# Mutating a minibinder against a Streptomyces STAS domain-containing protein

Target, a STAS domain-containing protein from Streptomyces: MPDFTVTAVHHLDGTVIAVTGELDIRTCPRVEEATAVLPVGNKTLHLDLSGVSFMDSMGLNLLLRLRNRIHGSGGHLVLAGVQAQPCAVLRLTEAHALFDITCTTDGLIGSAH

Starting minibinder: SPPVTLESVLYRIRFLLLLLSLFKYFGGNLPKEVIKIEEEFIKSKPRTKEEVQKYIDKLNEVKEELNQ

Backbone model:
Amino acid sequence: MPDFTVTAVHHLDGTVIAVTGELDIRTCPRVEEATAVLPVGNKTLHLDLSGVSFMDSMGLNLLLRLRNRIHGSGGHLVLAGVQAQPCAVLRLTEAHALFDITCTTDGLIGSAH
Amino acid sequence: SPPVTLESVLYRIRFLLLLLSLFKYFGGNLPKEVIKIEEEFIKSKPRTKEEVQKYIDKLNEVKEELNQ
Repeated sequence: MPDFTVTAVHHLDGTVIAVTGELDIRTCPRVEEATAVLPVGNKTLHLDLSGVSFMDSMGLNLLLRLRNRIHGSGGHLVLAGVQAQPCAVLRLTEAHALFDITCTTDGLIGSAH
Repeated sequence: SPPVTLESVLYRIRFLLLLLSLFKYFGGNLPKEVIKIEEEFIKSKPRTKEEVQKYIDKLNEVKEELNQ
């Protein structure tokens, strides 16, 4: 059974949500649920993706929806620890230009092993 | 080159969908011809429907050749 975890830590000035596993149609709803209950007044959501080895278009759509919701309420979304494959997805679509992001590597989807 | 817009991201997602389907079909080992097209796509930064469709067509041509 593949492990997928979502954990949240709330601070006075923001929230850190750490995700481990793959972001696809099976798992994105769990991240969406974890972010839906964010306390009123949080200004920054740090999404720690250092445990995410794979992301498809459902994962990308999740990130775009999160960005729209967080920015629409006056907050800020930061993507941290982005691994090679998810970084390649973001770069290929140029969606990385829409996020405050840190990638751990640069690479192609075709050569991400 | 034109600025990044949501519309341009949505067109590029069409290329992403096809590329990921090939990635799964080949068990995570894309043929060199497909990787070359991915490299060209990233370097050329297609952002219009027509520009992105050109690269989608290239992937489909390679997909047909590999199925022969």

Nothing was measured in the lab, so every structure and every effect described here is a computational prediction.

## Phe23→Met

The starting design served as the first template. Its Phe23, in helix 1, rested against the target's Ile109. The takeaway for Phe23→Met was that predicted binding improved.

Met23 kept the Ile109 contact, while the binder's Leu6 now reached the target's Leu64 and its Leu16 reached Ser57. Methionine is hydrophobic but more flexible than an aromatic ring, which may have let the helix settle more closely. This variant became the template.

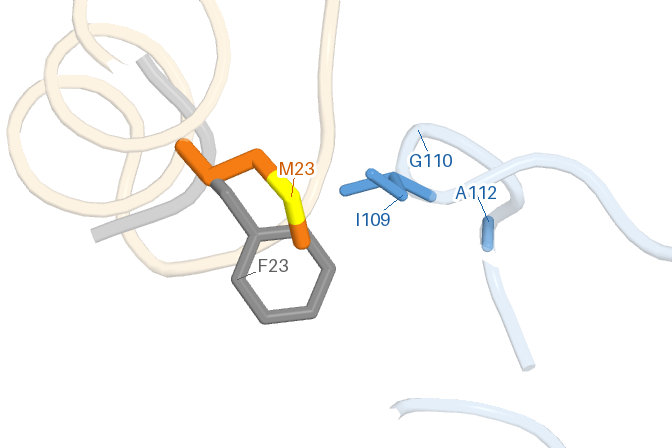
Phe23→Met beside the target's Ile109, Gly110 and Ala112, with the old side chain in gray, the new one in orange and target residues in blue. These views use one predicted model apiece and draw its polar contacts as dashes; the text goes by what most predictions agree on, which may be fewer bonds.

## Ile42→Lys

Ile42, in the binder's helix 2, lay against the target's Leu92. Of note, Ile42→Lys sharply weakened predicted affinity for the target.

The variant could not be placed on the target with confidence, so its contacts were unknown. Lysine probably brought a charge into a greasy patch with nothing to compensate for it. Ile42 was kept.

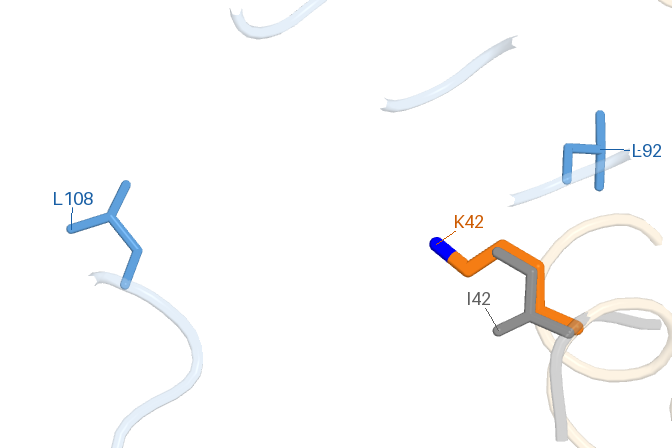
Ile42→Lys with the target's Leu92 and Leu108.

## Leu30→Phe

Leu30, in a binder loop, touched the target's Gly110. Judged against the template, Leu30→Phe conferred greatly diminished binding in the prediction.

Phe30 still touched Gly110, but the binder's Met23 lost its contact with the target's Ile109. The larger ring may have crowded this corner, although so small a change in contacts did not fully explain the drop. The mutation was discarded.

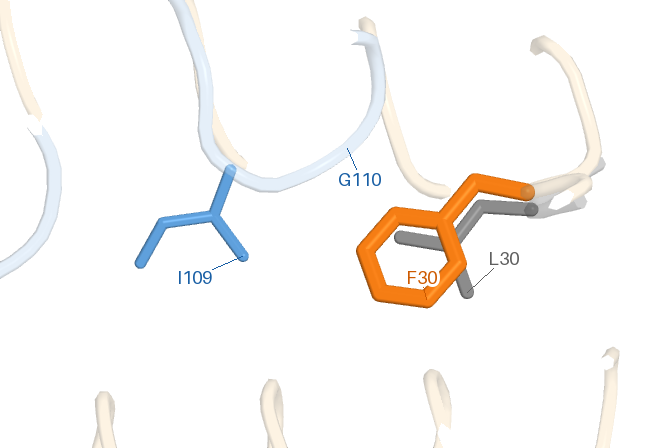
Leu30→Phe near the target's Ile109 and Gly110.

## Leu10→Gln

Leu10, in the binder's helix 1, had no consistent contact with the target. The Leu10→Gln variant was predicted to perform better against the target than the template did.

Gln10 only grazed the target's Asn61 and Leu64. A polar amide plausibly suited this edge of the interface better than an unpartnered leucine, though such faint contacts were thin evidence for a cause. Gln10 joined Met23 in the template.

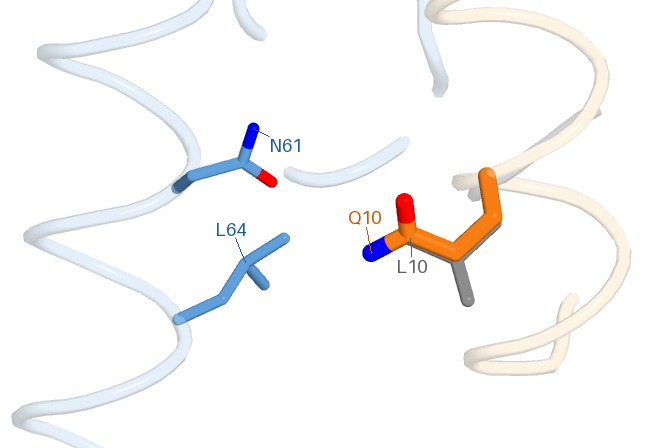
Leu10→Gln alongside the target's Asn61 and Leu64.

## Ile42→Lys

This mutation was made again on the updated template, where the binder's Ile42 still sat against the target's Leu92. The takeaway was that computed binding deteriorated severely.

Once more, no reliable bound arrangement emerged. The same result in both backgrounds supported the inference that Leu92 needed a nonpolar neighbor here. The template retained isoleucine.

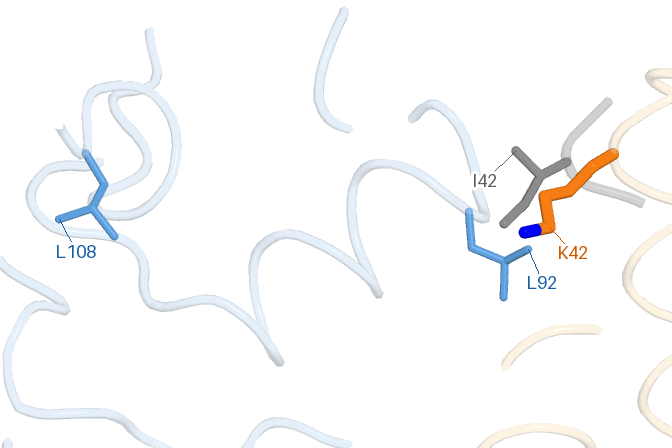
Ile42→Lys next to the target's Leu92 and Leu108.

## Glu38→Val

Glu38, in the binder's helix 2, leaned on the target's Leu108 and Ile109 and hydrogen-bonded to the backbone of Ile109 and Gly110. Notably, Glu38→Val cut expected affinity for the target steeply.

The prediction gave no trustworthy placement for this variant. Valine is short and has no side-chain hydrogen-bond acceptor, so it probably left the backbone of that target loop unanchored. It is also less suited to a helix than glutamate. Glu38 stayed.

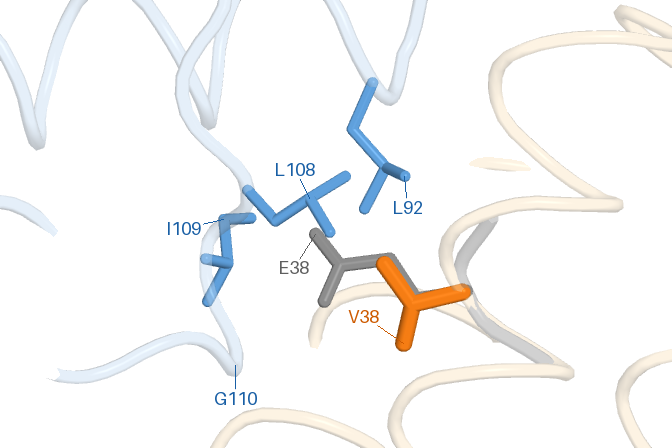
Glu38→Val, with the variant overlaid on the earlier design's pose, near the target's Leu92, Leu108, Ile109 and Gly110.

## Ile13→Val

Ile13, in the binder's helix 1, nestled against the target's Leu60 and Thr93. Relative to the template, Ile13→Val conferred diminished predicted binding.

Val13 merely brushed the target's Ser57, Leu60 and Thr93, and the binder's neighboring Arg12 lost its hydrogen bond to the Thr93 backbone. Valine keeps the branching of isoleucine but is a carbon shorter, and that extra reach seemed necessary for a snug fit. The mutation was not carried forward.

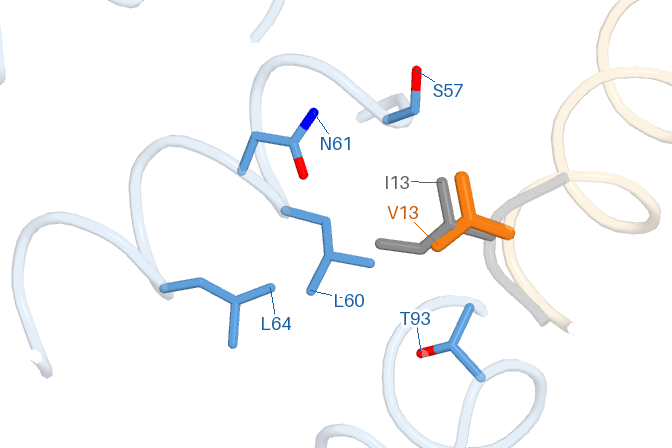
Ile13→Val among the target's Ser57, Leu60, Asn61, Leu64 and Thr93.

## Arg12→Gln

Arg12, in the binder's helix 1, hydrogen-bonded to the backbone of the target's Leu92 and Thr93, lay along Thr93 and Glu94, and formed a salt bridge with Glu94. In the prediction, the Arg12→Gln variant performed far worse than the template.

Its position on the target was too uncertain to read contacts from. Glutamine can donate hydrogen bonds but lacks arginine's length and positive charge, so it likely could not serve the backbone and Glu94 together. Arg12 was retained.

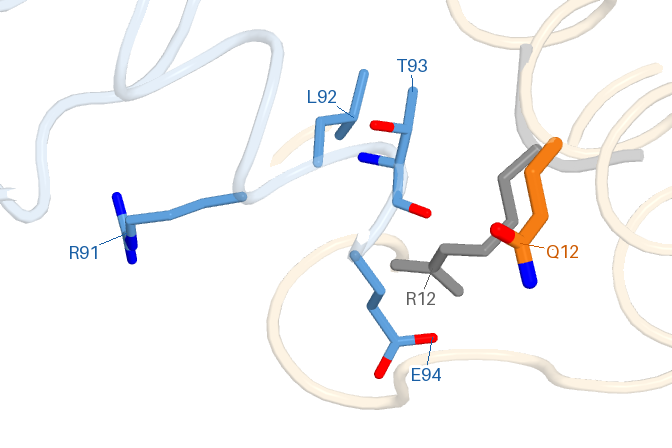
Arg12→Gln, with the variant superimposed on the earlier design's pose, beside the target's Arg91, Leu92, Thr93 and Glu94.

## Leu16→Phe

Leu16, in the binder's helix 1, was surrounded by the target's Ser57, Val89, Leu92 and Thr93. For Leu16→Phe, the takeaway was a large deterioration in modelled binding.

No dependable complex was predicted. Phenylalanine is hydrophobic too, so shape was the likelier problem: a broad, rigid ring may not have fitted the hollow that leucine filled. The template was unchanged.

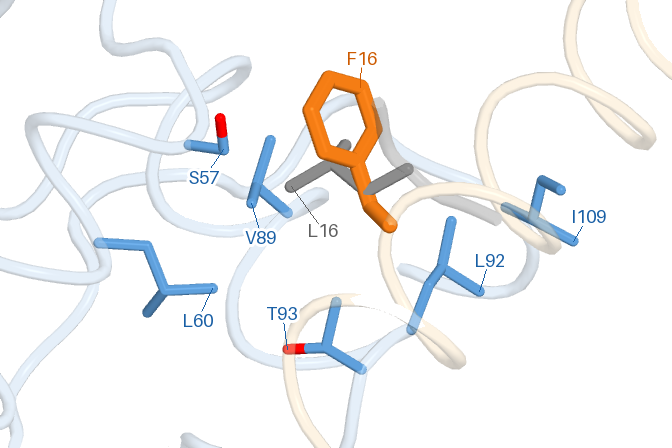
Leu16→Phe amid the target's Ser57, Leu60, Val89, Leu92, Thr93 and Ile109.

## Phe15→Leu

Phe15, in the binder's helix 1, pressed against the target's Leu92. On record for Phe15→Leu was a drastic weakening of predicted affinity.

Leu15 still met Leu92, and the binder's Val4 and Leu19 gained contacts with the target's Leu98 and Leu92, respectively. However, the binder's Arg12 lost its hydrogen bond to the Thr93 backbone, and its Ile13 no longer touched that target residue. The aromatic ring may have held the helix in position for those interactions. Phe15 stayed.

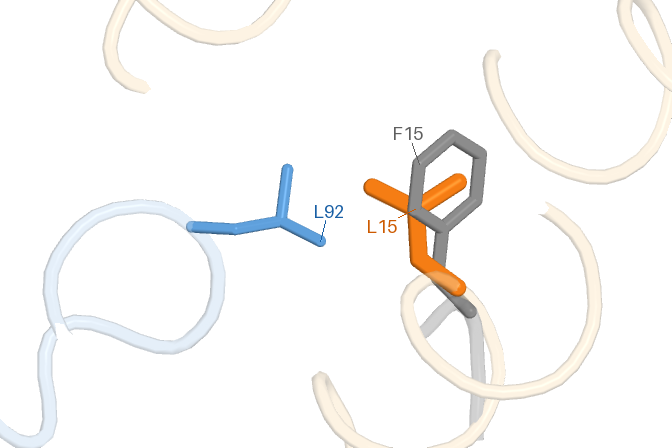
Phe15→Leu against the target's Leu92.

## Leu17→Asp

Leu17, in the binder's helix 1, rested on the target's Ser57. Compared with the template, Leu17→Asp conferred improved computed binding.

Asp17 hydrogen-bonded to Ser57, and the binder's Gln10 gained a hydrogen bond to the target's Asn61. The serine hydroxyl probably favored a polar partner over a hydrocarbon one, and the Gln10 bond may have added to the benefit. This variant, carrying Gln10, Asp17 and Met23, became the template.

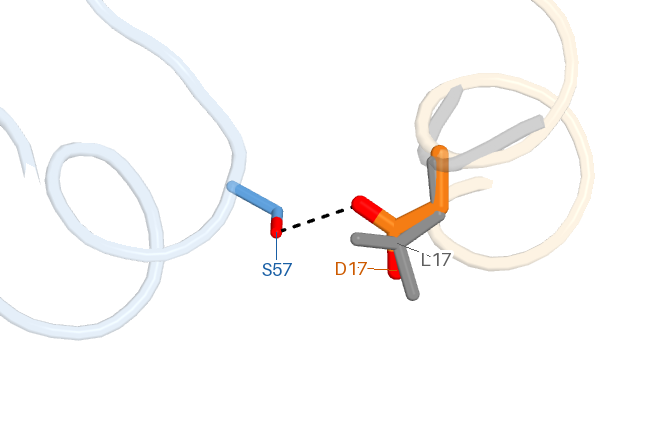
Leu17→Asp beside the target's Ser57.

## Leu16→Lys

The binder's Leu16 still occupied the space bounded by the target's Ser57, Val89, Leu92 and Thr93. Against the target, the Leu16→Lys variant was expected to perform much worse than the template.

It yielded no credible binding geometry. Burying a charge beside Val89 and Leu92 would be costly. Taken with the phenylalanine result, this suggested that the site required both nonpolar character and a leucine-like shape. Leu16 was kept.

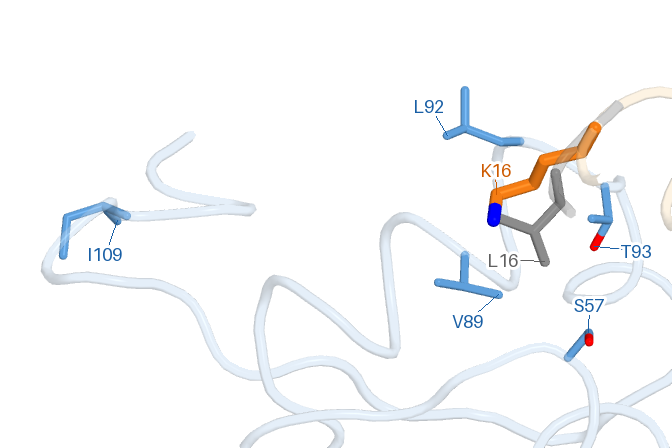
Leu16→Lys among the target's Ser57, Val89, Leu92, Thr93 and Ile109.

## Asp17→Gln

The binder's Asp17 was hydrogen-bonded to the target's Ser57. The takeaway for Asp17→Gln was that predicted binding held about steady.

Gln17 preserved the hydrogen bond and also lay against Ser57, while the binder's Met23 lost a contact with the target's Gly110. Since a neutral amide did about as well as a carboxylate, hydrogen bonding seemed to matter more here than negative charge. With no clear gain, Asp17 remained.

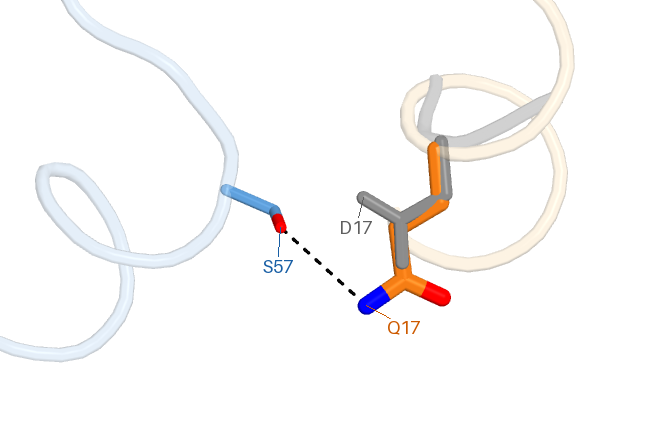
Asp17→Gln next to the target's Ser57.

## Val4→Phe

Val4, in the loop at the binder's N-terminus, touched the target's Glu94 and Ala97. Of note, Val4→Phe left modelled affinity essentially as it was.

Phe4 kept those contacts and extended to the target's Leu98, while the binder's Met23 lost touch with the target's Gly110. This peripheral site apparently had room for a ring but offered little reward for one. The mutation was not adopted.

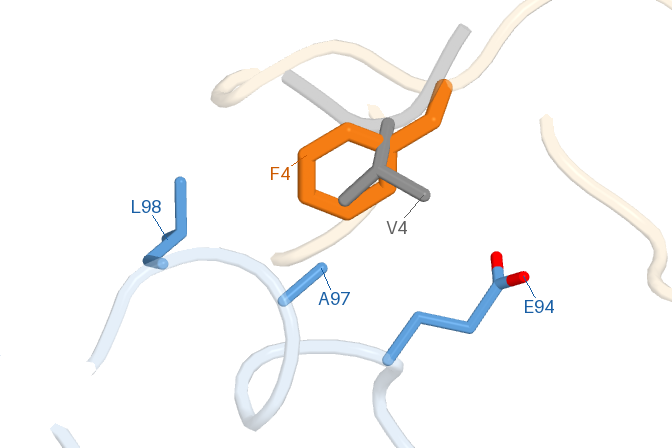
Val4→Phe with the target's Glu94, Ala97 and Leu98.

## Val4→Ile

The same binder valine, lying against the target's Glu94 and Ala97, was next lengthened by a carbon. Judged against the template, Val4→Ile conferred no real change in predicted binding.

Ile4 touched only Glu94, and the binder's Leu6 lost a contact with the target's Leu98. Valine, isoleucine and phenylalanine all fared alike, suggesting that exact fit at this end of the binder counted for little. Val4 stayed.

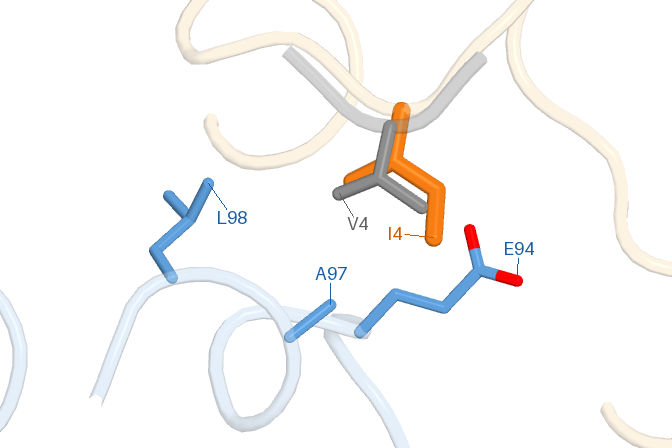
Val4→Ile near the target's Glu94, Ala97 and Leu98.

## Glu39→Asp

Glu39, in the binder's helix 2, lay against the target's Leu108. The Glu39→Asp variant was computed to perform roughly on par with the template.

The shorter Asp39 hardly reached Leu108. The binder's Ile42 picked up a contact with that leucine, while its Met23 lost the one with the target's Gly110. Either the Glu39 contact was minor or Ile42 made up for it. The template kept glutamate.

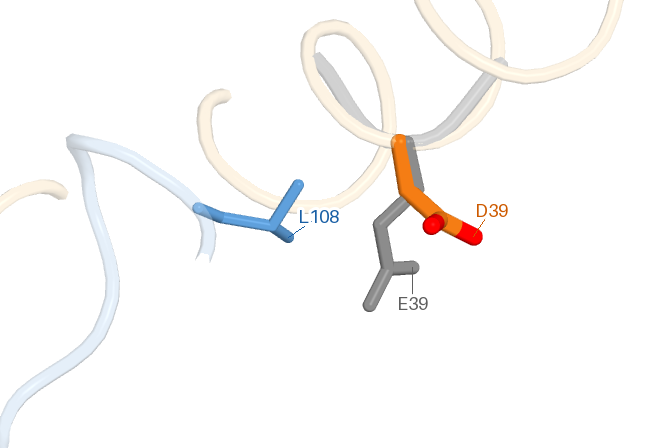
Glu39→Asp beside the target's Leu108.

## Arg47→Tyr

Arg47, in a binder loop, formed a salt bridge with the target's Glu94. For Arg47→Tyr, the takeaway was that expected binding stayed about level.

Tyr47 made no lasting contact with the target, and the binder's Leu6 lost its contact with the target's Leu98. The salt bridge thus looked dispensable, perhaps because the binder's Arg12 already paired with Glu94. Arg47 was left in place.

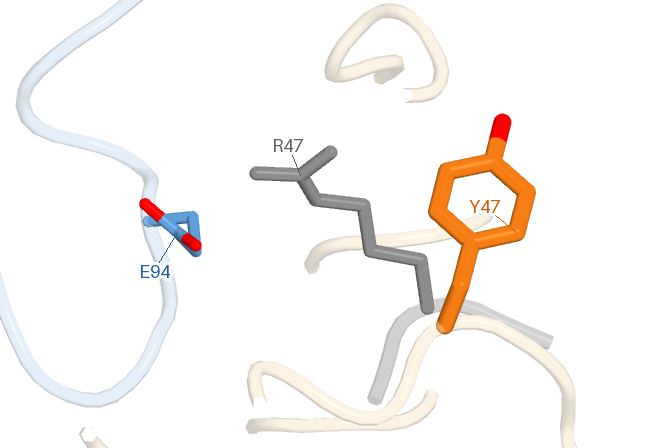
Arg47→Tyr with the target's Glu94.

## The resulting design

The best design overall combined Phe23→Met, Leu10→Gln and Leu17→Asp, all in helix 1. It was predicted to bind far better than the starting design, and its interface was modelled with confidence.

Final minibinder: SPPVTLESVQYRIRFLDLLLSLMKYFGGNLPKEVIKIEEEFIKSKPRTKEEVQKYIDKLNEVKEELNQ

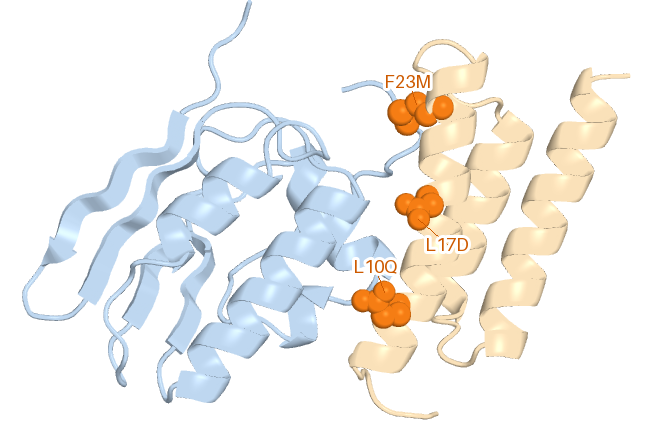
The whole final complex, with the target in pale blue, the binder in pale orange and the side chains that differ from the start as orange spheres.

## What this target wants from a binder

The predictions favored a closely fitted hydrophobic core around the target's Leu60, Val89, Leu92 and Thr93, supplied by the binder's Ile13, Phe15, Leu16 and Ile42. They disfavored smaller side chains at 13 and 15, an aromatic ring at 16, and lysine at 16 or 42.

They also favored long, charged anchors able to reach the target's backbone. The binder's Arg12 engaged Leu92 and Thr93 while pairing with Glu94, and its Glu38 held Ile109 and Gly110. Near that latter target loop, methionine at binder position 23 and leucine at 30 were each preferred to phenylalanine.

Along the target's Ser57 and Asn61, the predictions favored hydrogen-bonding side chains over leucine: glutamine at binder position 10, and aspartate or glutamine at 17. Binder positions 4, 39 and 47 tolerated the mutations tried. Overall, the predictions favored preserving the core and its anchors while matching polar side chains to the target's polar edge.